The target is an HPr family phosphocarrier protein from Propionibacteriaceae. The site is a largely helical patch of its surface, where aliphatic side chains lie beside polar and charged ones.

Target sequence: MMSRTVVVADPQGVHAMLVHELCQTADEYSSSVWILTQGNRSSLARAVELLALGIRSGTPVKVVADGIDEAEALAAVCALLEFAP

The starting design is a 94-residue minibinder: SEEEDESLFKIAYSPYGGGRYIEFLVEVSEETEEKLGVSLDDIFEIAKEVGRERGISVDRHKNVFYIVARSFEAFREFLREVARRARRLRRRRQ

The binder faces the site with a β-sheet, meeting the target's Ala16 to Asp27 on one side and Arg46 to Ala52 on the other. Each design below makes one substitution in the parent, meaning the best design so far. All structures and outcomes are computational predictions, judged at the interface, and none is a measurement.

The first design changes Ser14 to Ile in the binder's first strand, where the serine hydrogen bonds to the backbone of target Ala16. The substitution likely disfavors complex formation strongly. The variant cannot be placed on the target with confidence. Isoleucine has no hydroxyl to offer the backbone and probably supplies nothing that compensates.

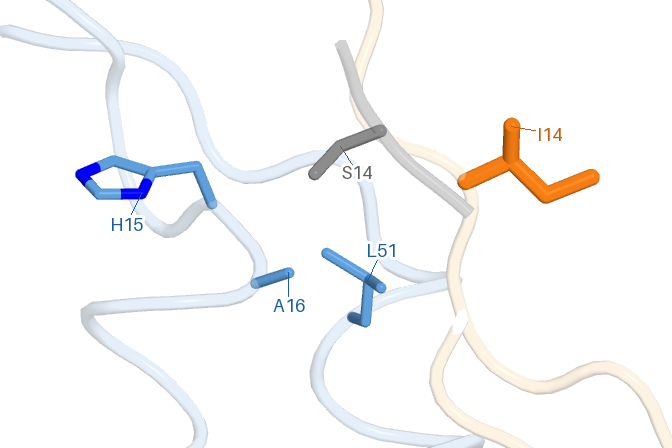
Ser14 to Ile, overlaid on the parent's pose, with the old side chain in gray, the new one in orange and target His15, Ala16 and Leu51 in blue. Throughout, dashed lines are the polar contacts of just the one model drawn; the discussion ignores those that don't recur across predictions.

In the second strand, binder Glu27 forms a salt bridge with target Arg46. With Glu27 to Val, the predicted interaction loses much of the parent's strength. No reliable binding arrangement emerges. Valine is short and uncharged, so the arginine presumably loses its partner.

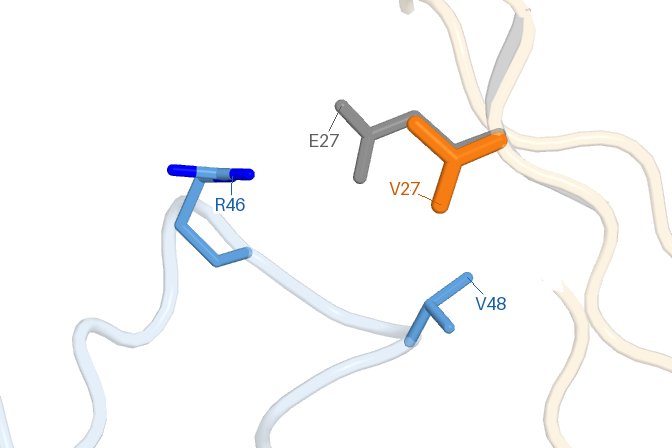
Glu27 to Val, overlaid on the parent's pose, with target Arg46 and Val48.

On the same strand, binder Leu25 rests against target Ala16, Ala47, Val48 and Leu51. When Leu25 to Val is assessed, the binder is predicted to underperform the parent by a wide margin. Its position on the target is uncertain. Valine is one carbon shorter and may not reach into this hydrophobic patch.

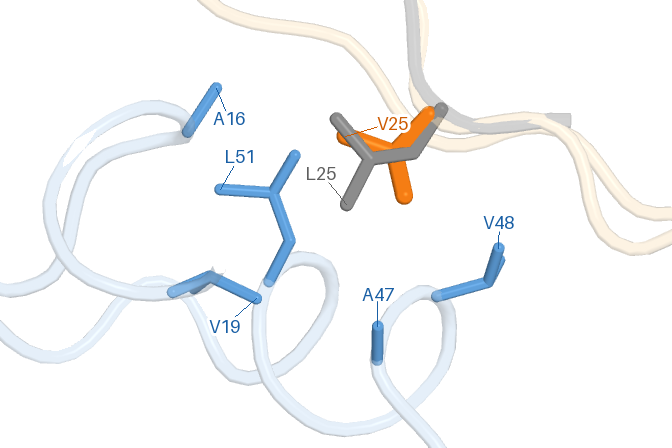
Leu25 to Val, overlaid on the parent's pose, with target Ala16, Val19, Ala47, Val48 and Leu51.

Leu25 to Ile keeps the size of the binder side chain facing that patch but moves its branch toward the backbone. This likely weighs heavily against complex formation. The model again settles on no dependable placement. Since isoleucine and leucine are isomers, the patch appears to demand a particular shape as well as hydrophobicity.

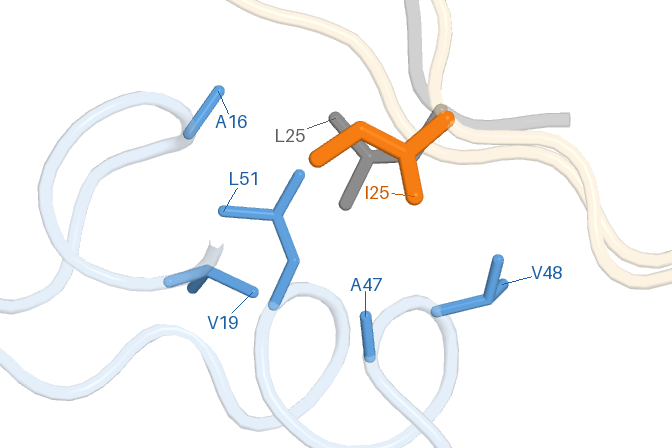
Leu25 to Ile, with target Ala16, Val19, Ala47, Val48 and Leu51.

Binder Ala12, in the first strand, nestles against target Val48, Leu51 and Ala52. The Ala12 to Asn variant is expected to interact far more weakly than the parent. Its contacts cannot be assigned with confidence. A larger, polar amide probably suits this close, nonpolar spot poorly, although size and polarity cannot be separated here.

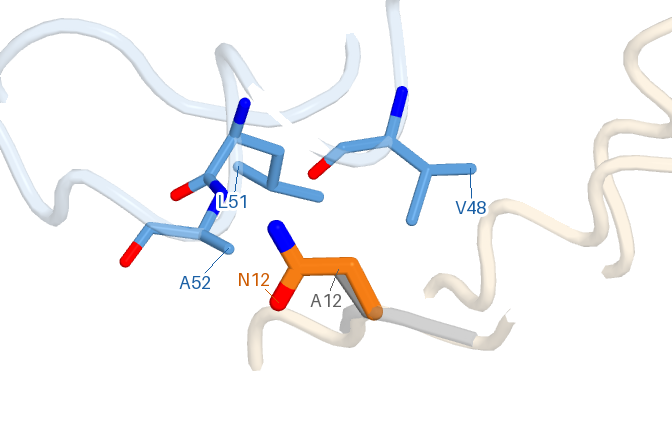
Ala12 to Asn, overlaid on the parent's pose, with target Val48, Leu51 and Ala52.

Glu27 to Ile returns to the binder's salt bridge with target Arg46. In the prediction, this binder falls far below the parent. It has no well-defined position on the target. Isoleucine offers more nonpolar surface than valine, but that apparently cannot replace the charge pair.

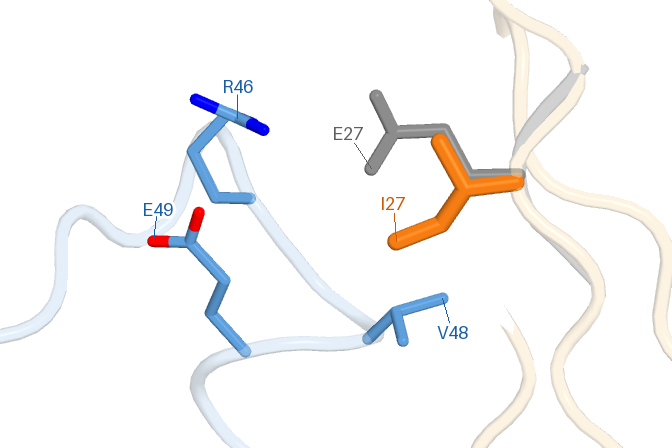
Glu27 to Ile, overlaid on the parent's pose, with target Arg46, Val48 and Glu49.

In the third strand, binder His61 lies against target Cys23, Gln24 and Asp27. His61 to Gln likely disfavors the complex to a large degree. The modelled docking is unreliable. Glutamine retains hydrogen-bonding ability but lacks a ring, which suggests that the flat face of histidine matters against this helix.

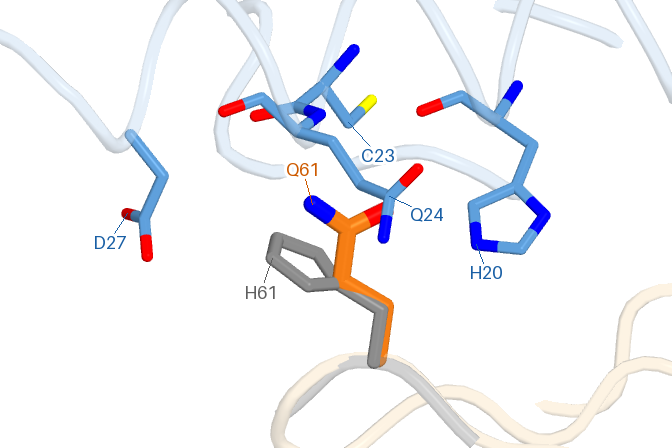
His61 to Gln, overlaid on the parent's pose, with target His20, Cys23, Gln24 and Asp27.

Glu27 to Leu puts a side chain of roughly glutamate's size in place of the binder's partner for target Arg46. The computed interaction is much weaker than the parent's. No trustworthy complex results. Leucine lacks the β-branch of valine and isoleucine, so the missing carboxylate is a likelier common cause than branching.

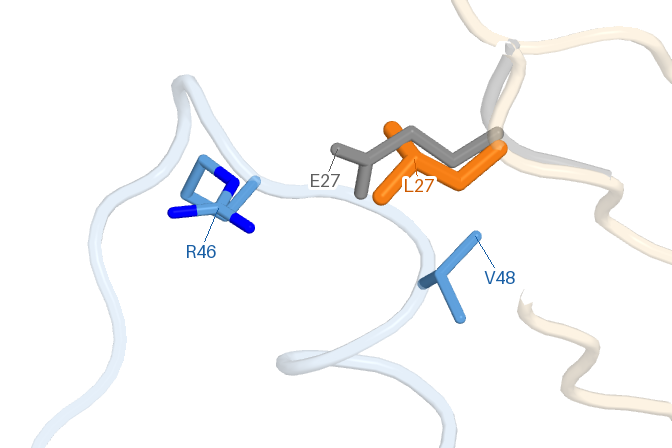
Glu27 to Leu, overlaid on the parent's pose, with target Arg46 and Val48.

Glu27 to Lys reverses the charge that the binder presents to target Arg46. On assessment, the variant is predicted to perform far worse than the parent. Its placement is again unresolved. Like the aliphatic replacements, lysine cannot form the salt bridge, and it may also repel the arginine.

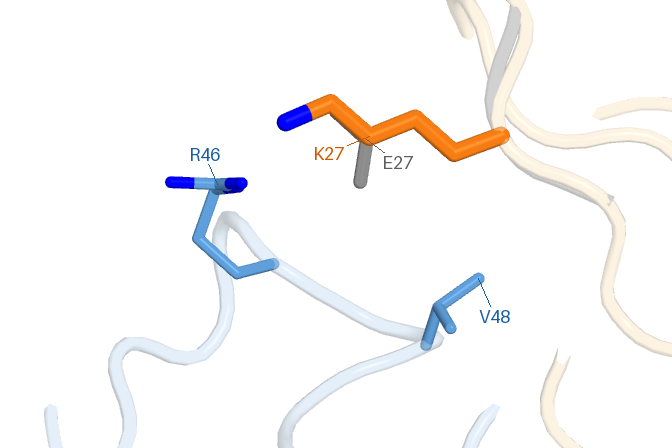
Glu27 to Lys, overlaid on the parent's pose, with target Arg46 and Val48.

Ser14 to Trp exchanges the binder's hydrogen-bonding partner for the target Ala16 backbone for a large aromatic residue. This likely leaves complex formation about unchanged. The tryptophan packs against target His15, Leu51 and Gly54, while the hydrogen bond and the contact between binder Ala12 and target Ala52 disappear. The broad indole seems to recover about as much as is lost. The parent keeps Ser14.

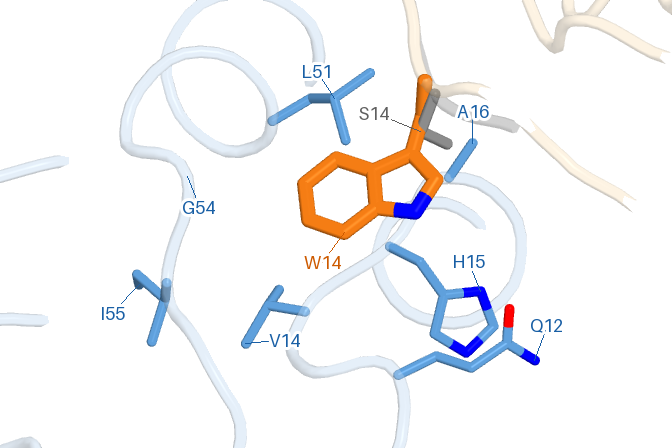
Ser14 to Trp, with target residues including His15, Ala16, Leu51 and Gly54.

Ser14 to Leu places a medium-sized aliphatic side chain at the same binder position, beside the target Ala16 backbone. The interaction is predicted to lose a great deal of strength against the parent. No convincing bound arrangement is found. Like isoleucine, leucine gives up the hydroxyl and probably lacks the reach and flat surface that let tryptophan compensate.

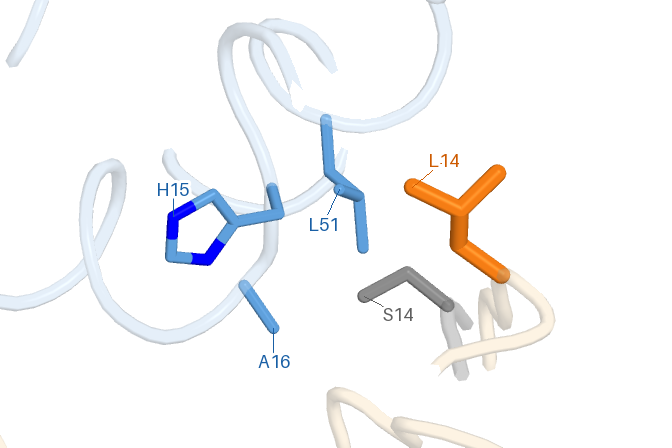
Ser14 to Leu, with target His15, Ala16 and Leu51.

Binder Gly17 sits in a loop after the first strand and has no persistent contact with the target. With Gly17 to Glu, the binder is predicted to outperform the parent. The glutamate makes no lasting contact either, so the contacts do not explain the gain, though reduced loop flexibility is one possibility. This design becomes the parent.

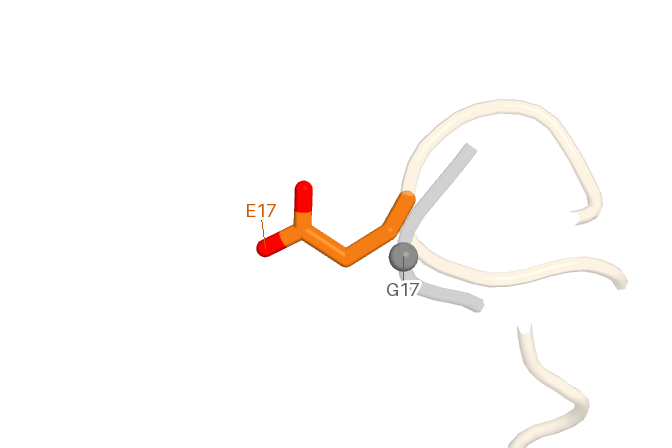
Gly17 to Glu, with no target residue near enough to be drawn.

In the fourth strand, binder Tyr66 leans on target His20. Tyr66 to Trp likely has little effect on complex formation. The tryptophan keeps the His20 contact and also reaches target Met17, without an evident net benefit. Either aromatic ring appears adequate here, and the parent retains Tyr66.

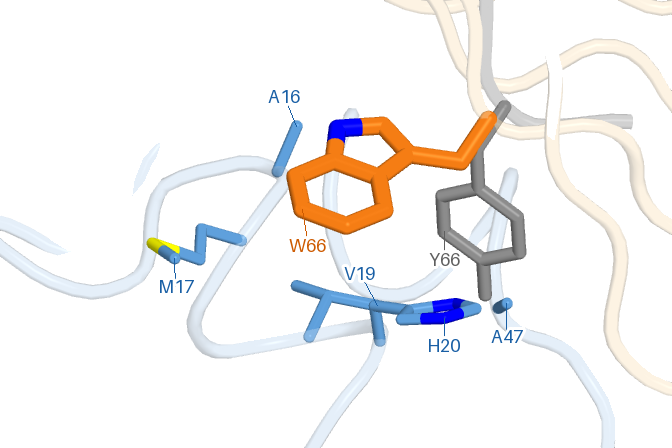
Tyr66 to Trp, with target residues including Met17 and His20.

Ser14 to Gly removes the side chain from the binder residue that hydrogen bonds to target Ala16. The modelled interaction is far weaker than the parent's. Glycine makes no stable contact with the target, and binder Ala12 loses touch with target Ala52. The tryptophan variant loses that Ala52 contact too, so the likelier cause is that glycine provides neither a hydroxyl nor substitute packing.

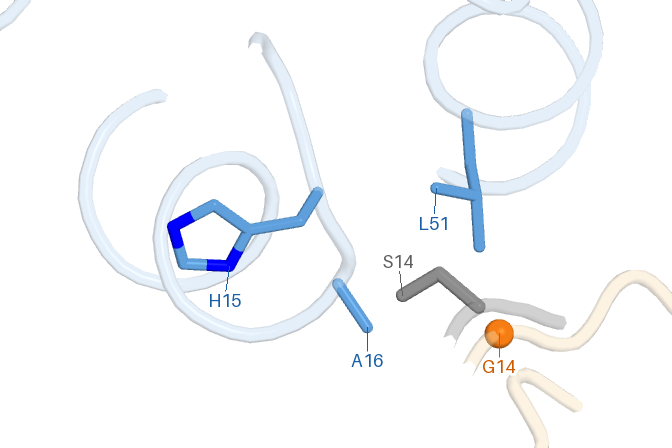
Ser14 to Gly, with target His15, Ala16 and Leu51.

In the current parent, binder Leu25 touches target Val19 as well as Ala16, Ala47, Val48 and Leu51. Assessed with Leu25 to Phe, the binder is expected to trail the parent badly. The prediction leaves its placement in doubt. The rigid ring may be too bulky, which, together with the valine and isoleucine results, suggests a space closely matched to leucine.

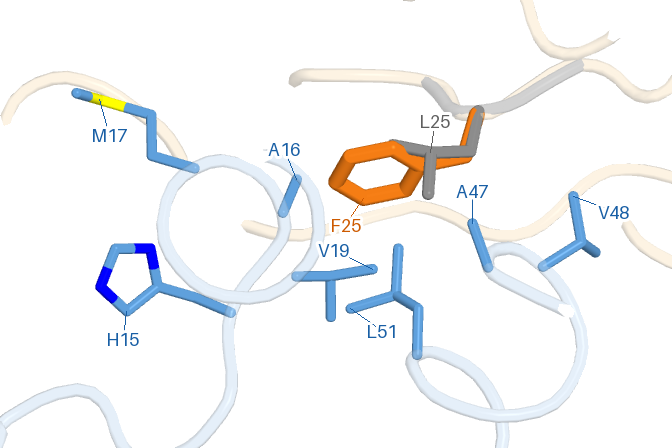
Leu25 to Phe, overlaid on the parent's pose, with target residues including Ala16, Val19, Ala47, Val48 and Leu51.

His61 to Phe alters the binder ring that, in the current parent, lies against target Gln24 and Asp27. The substitution likely favors complex formation. Phenylalanine keeps those contacts and adds target His20. Binder Lys62 no longer packs against target Asp27, but their salt bridge persists. Taken with the glutamine result, this suggests that the helix is better served by a flat ring than by polar groups at this position. The substitution is carried forward.

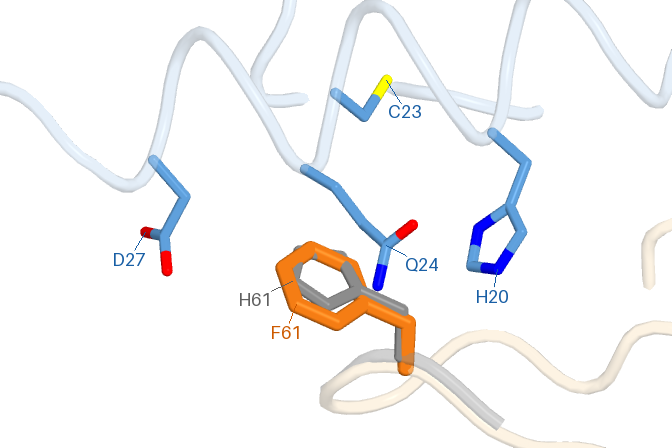
His61 to Phe, with target His20, Cys23, Gln24 and Asp27.

The best design overall combines Gly17 to Glu with His61 to Phe. It is predicted to be far better than the starting design, and its interface is modelled with confidence.

Final sequence: SEEEDESLFKIAYSPYEGGRYIEFLVEVSEETEEKLGVSLDDIFEIAKEVGRERGISVDRFKNVFYIVARSFEAFREFLREVARRARRLRRRRQ

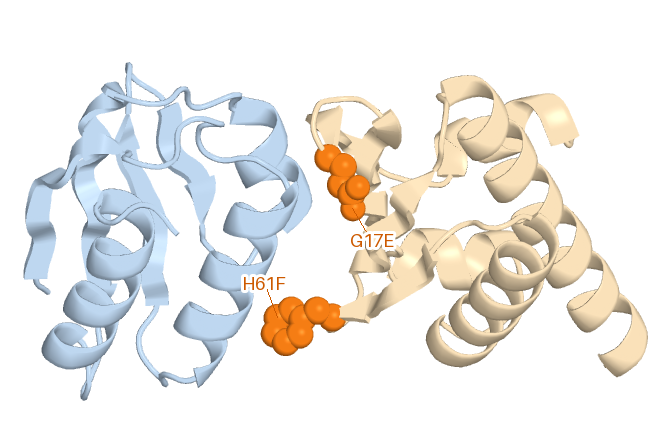
The final complex, with the target in pale blue, the binder in pale orange and the substituted side chains, Glu17 and Phe61, as orange spheres.

The predictions favor a binder that fits the target's hydrophobic patch closely. Binder position 25 wants leucine against target Ala16, Ala47 and Leu51, with valine, isoleucine and phenylalanine all disfavored. Position 12 favors small, nonpolar alanine over asparagine against target Val48, Leu51 and Ala52. Position 14 needs either serine, to bond with the target Ala16 backbone, or tryptophan, to pack nearby; glycine, leucine and isoleucine are best avoided.

Along the target helix bearing His20, Gln24 and Asp27, the predictions favor aromatic rings: phenylalanine at binder position 61, where glutamine fares poorly, and tyrosine or tryptophan at 66. Binder Tyr16 on target Met17, Glu23 on target Ala16, Val64 on target Ala47 and Lys62 paired with target Asp27 complete the interface, but are untested. Away from direct contact, glutamate is favored over glycine at binder position 17. The predictions also favor keeping binder Glu27 and avoiding aliphatic or positive residues there, although its salt bridge with target Arg46 is not among the final model's contacts, so that explanation remains tentative.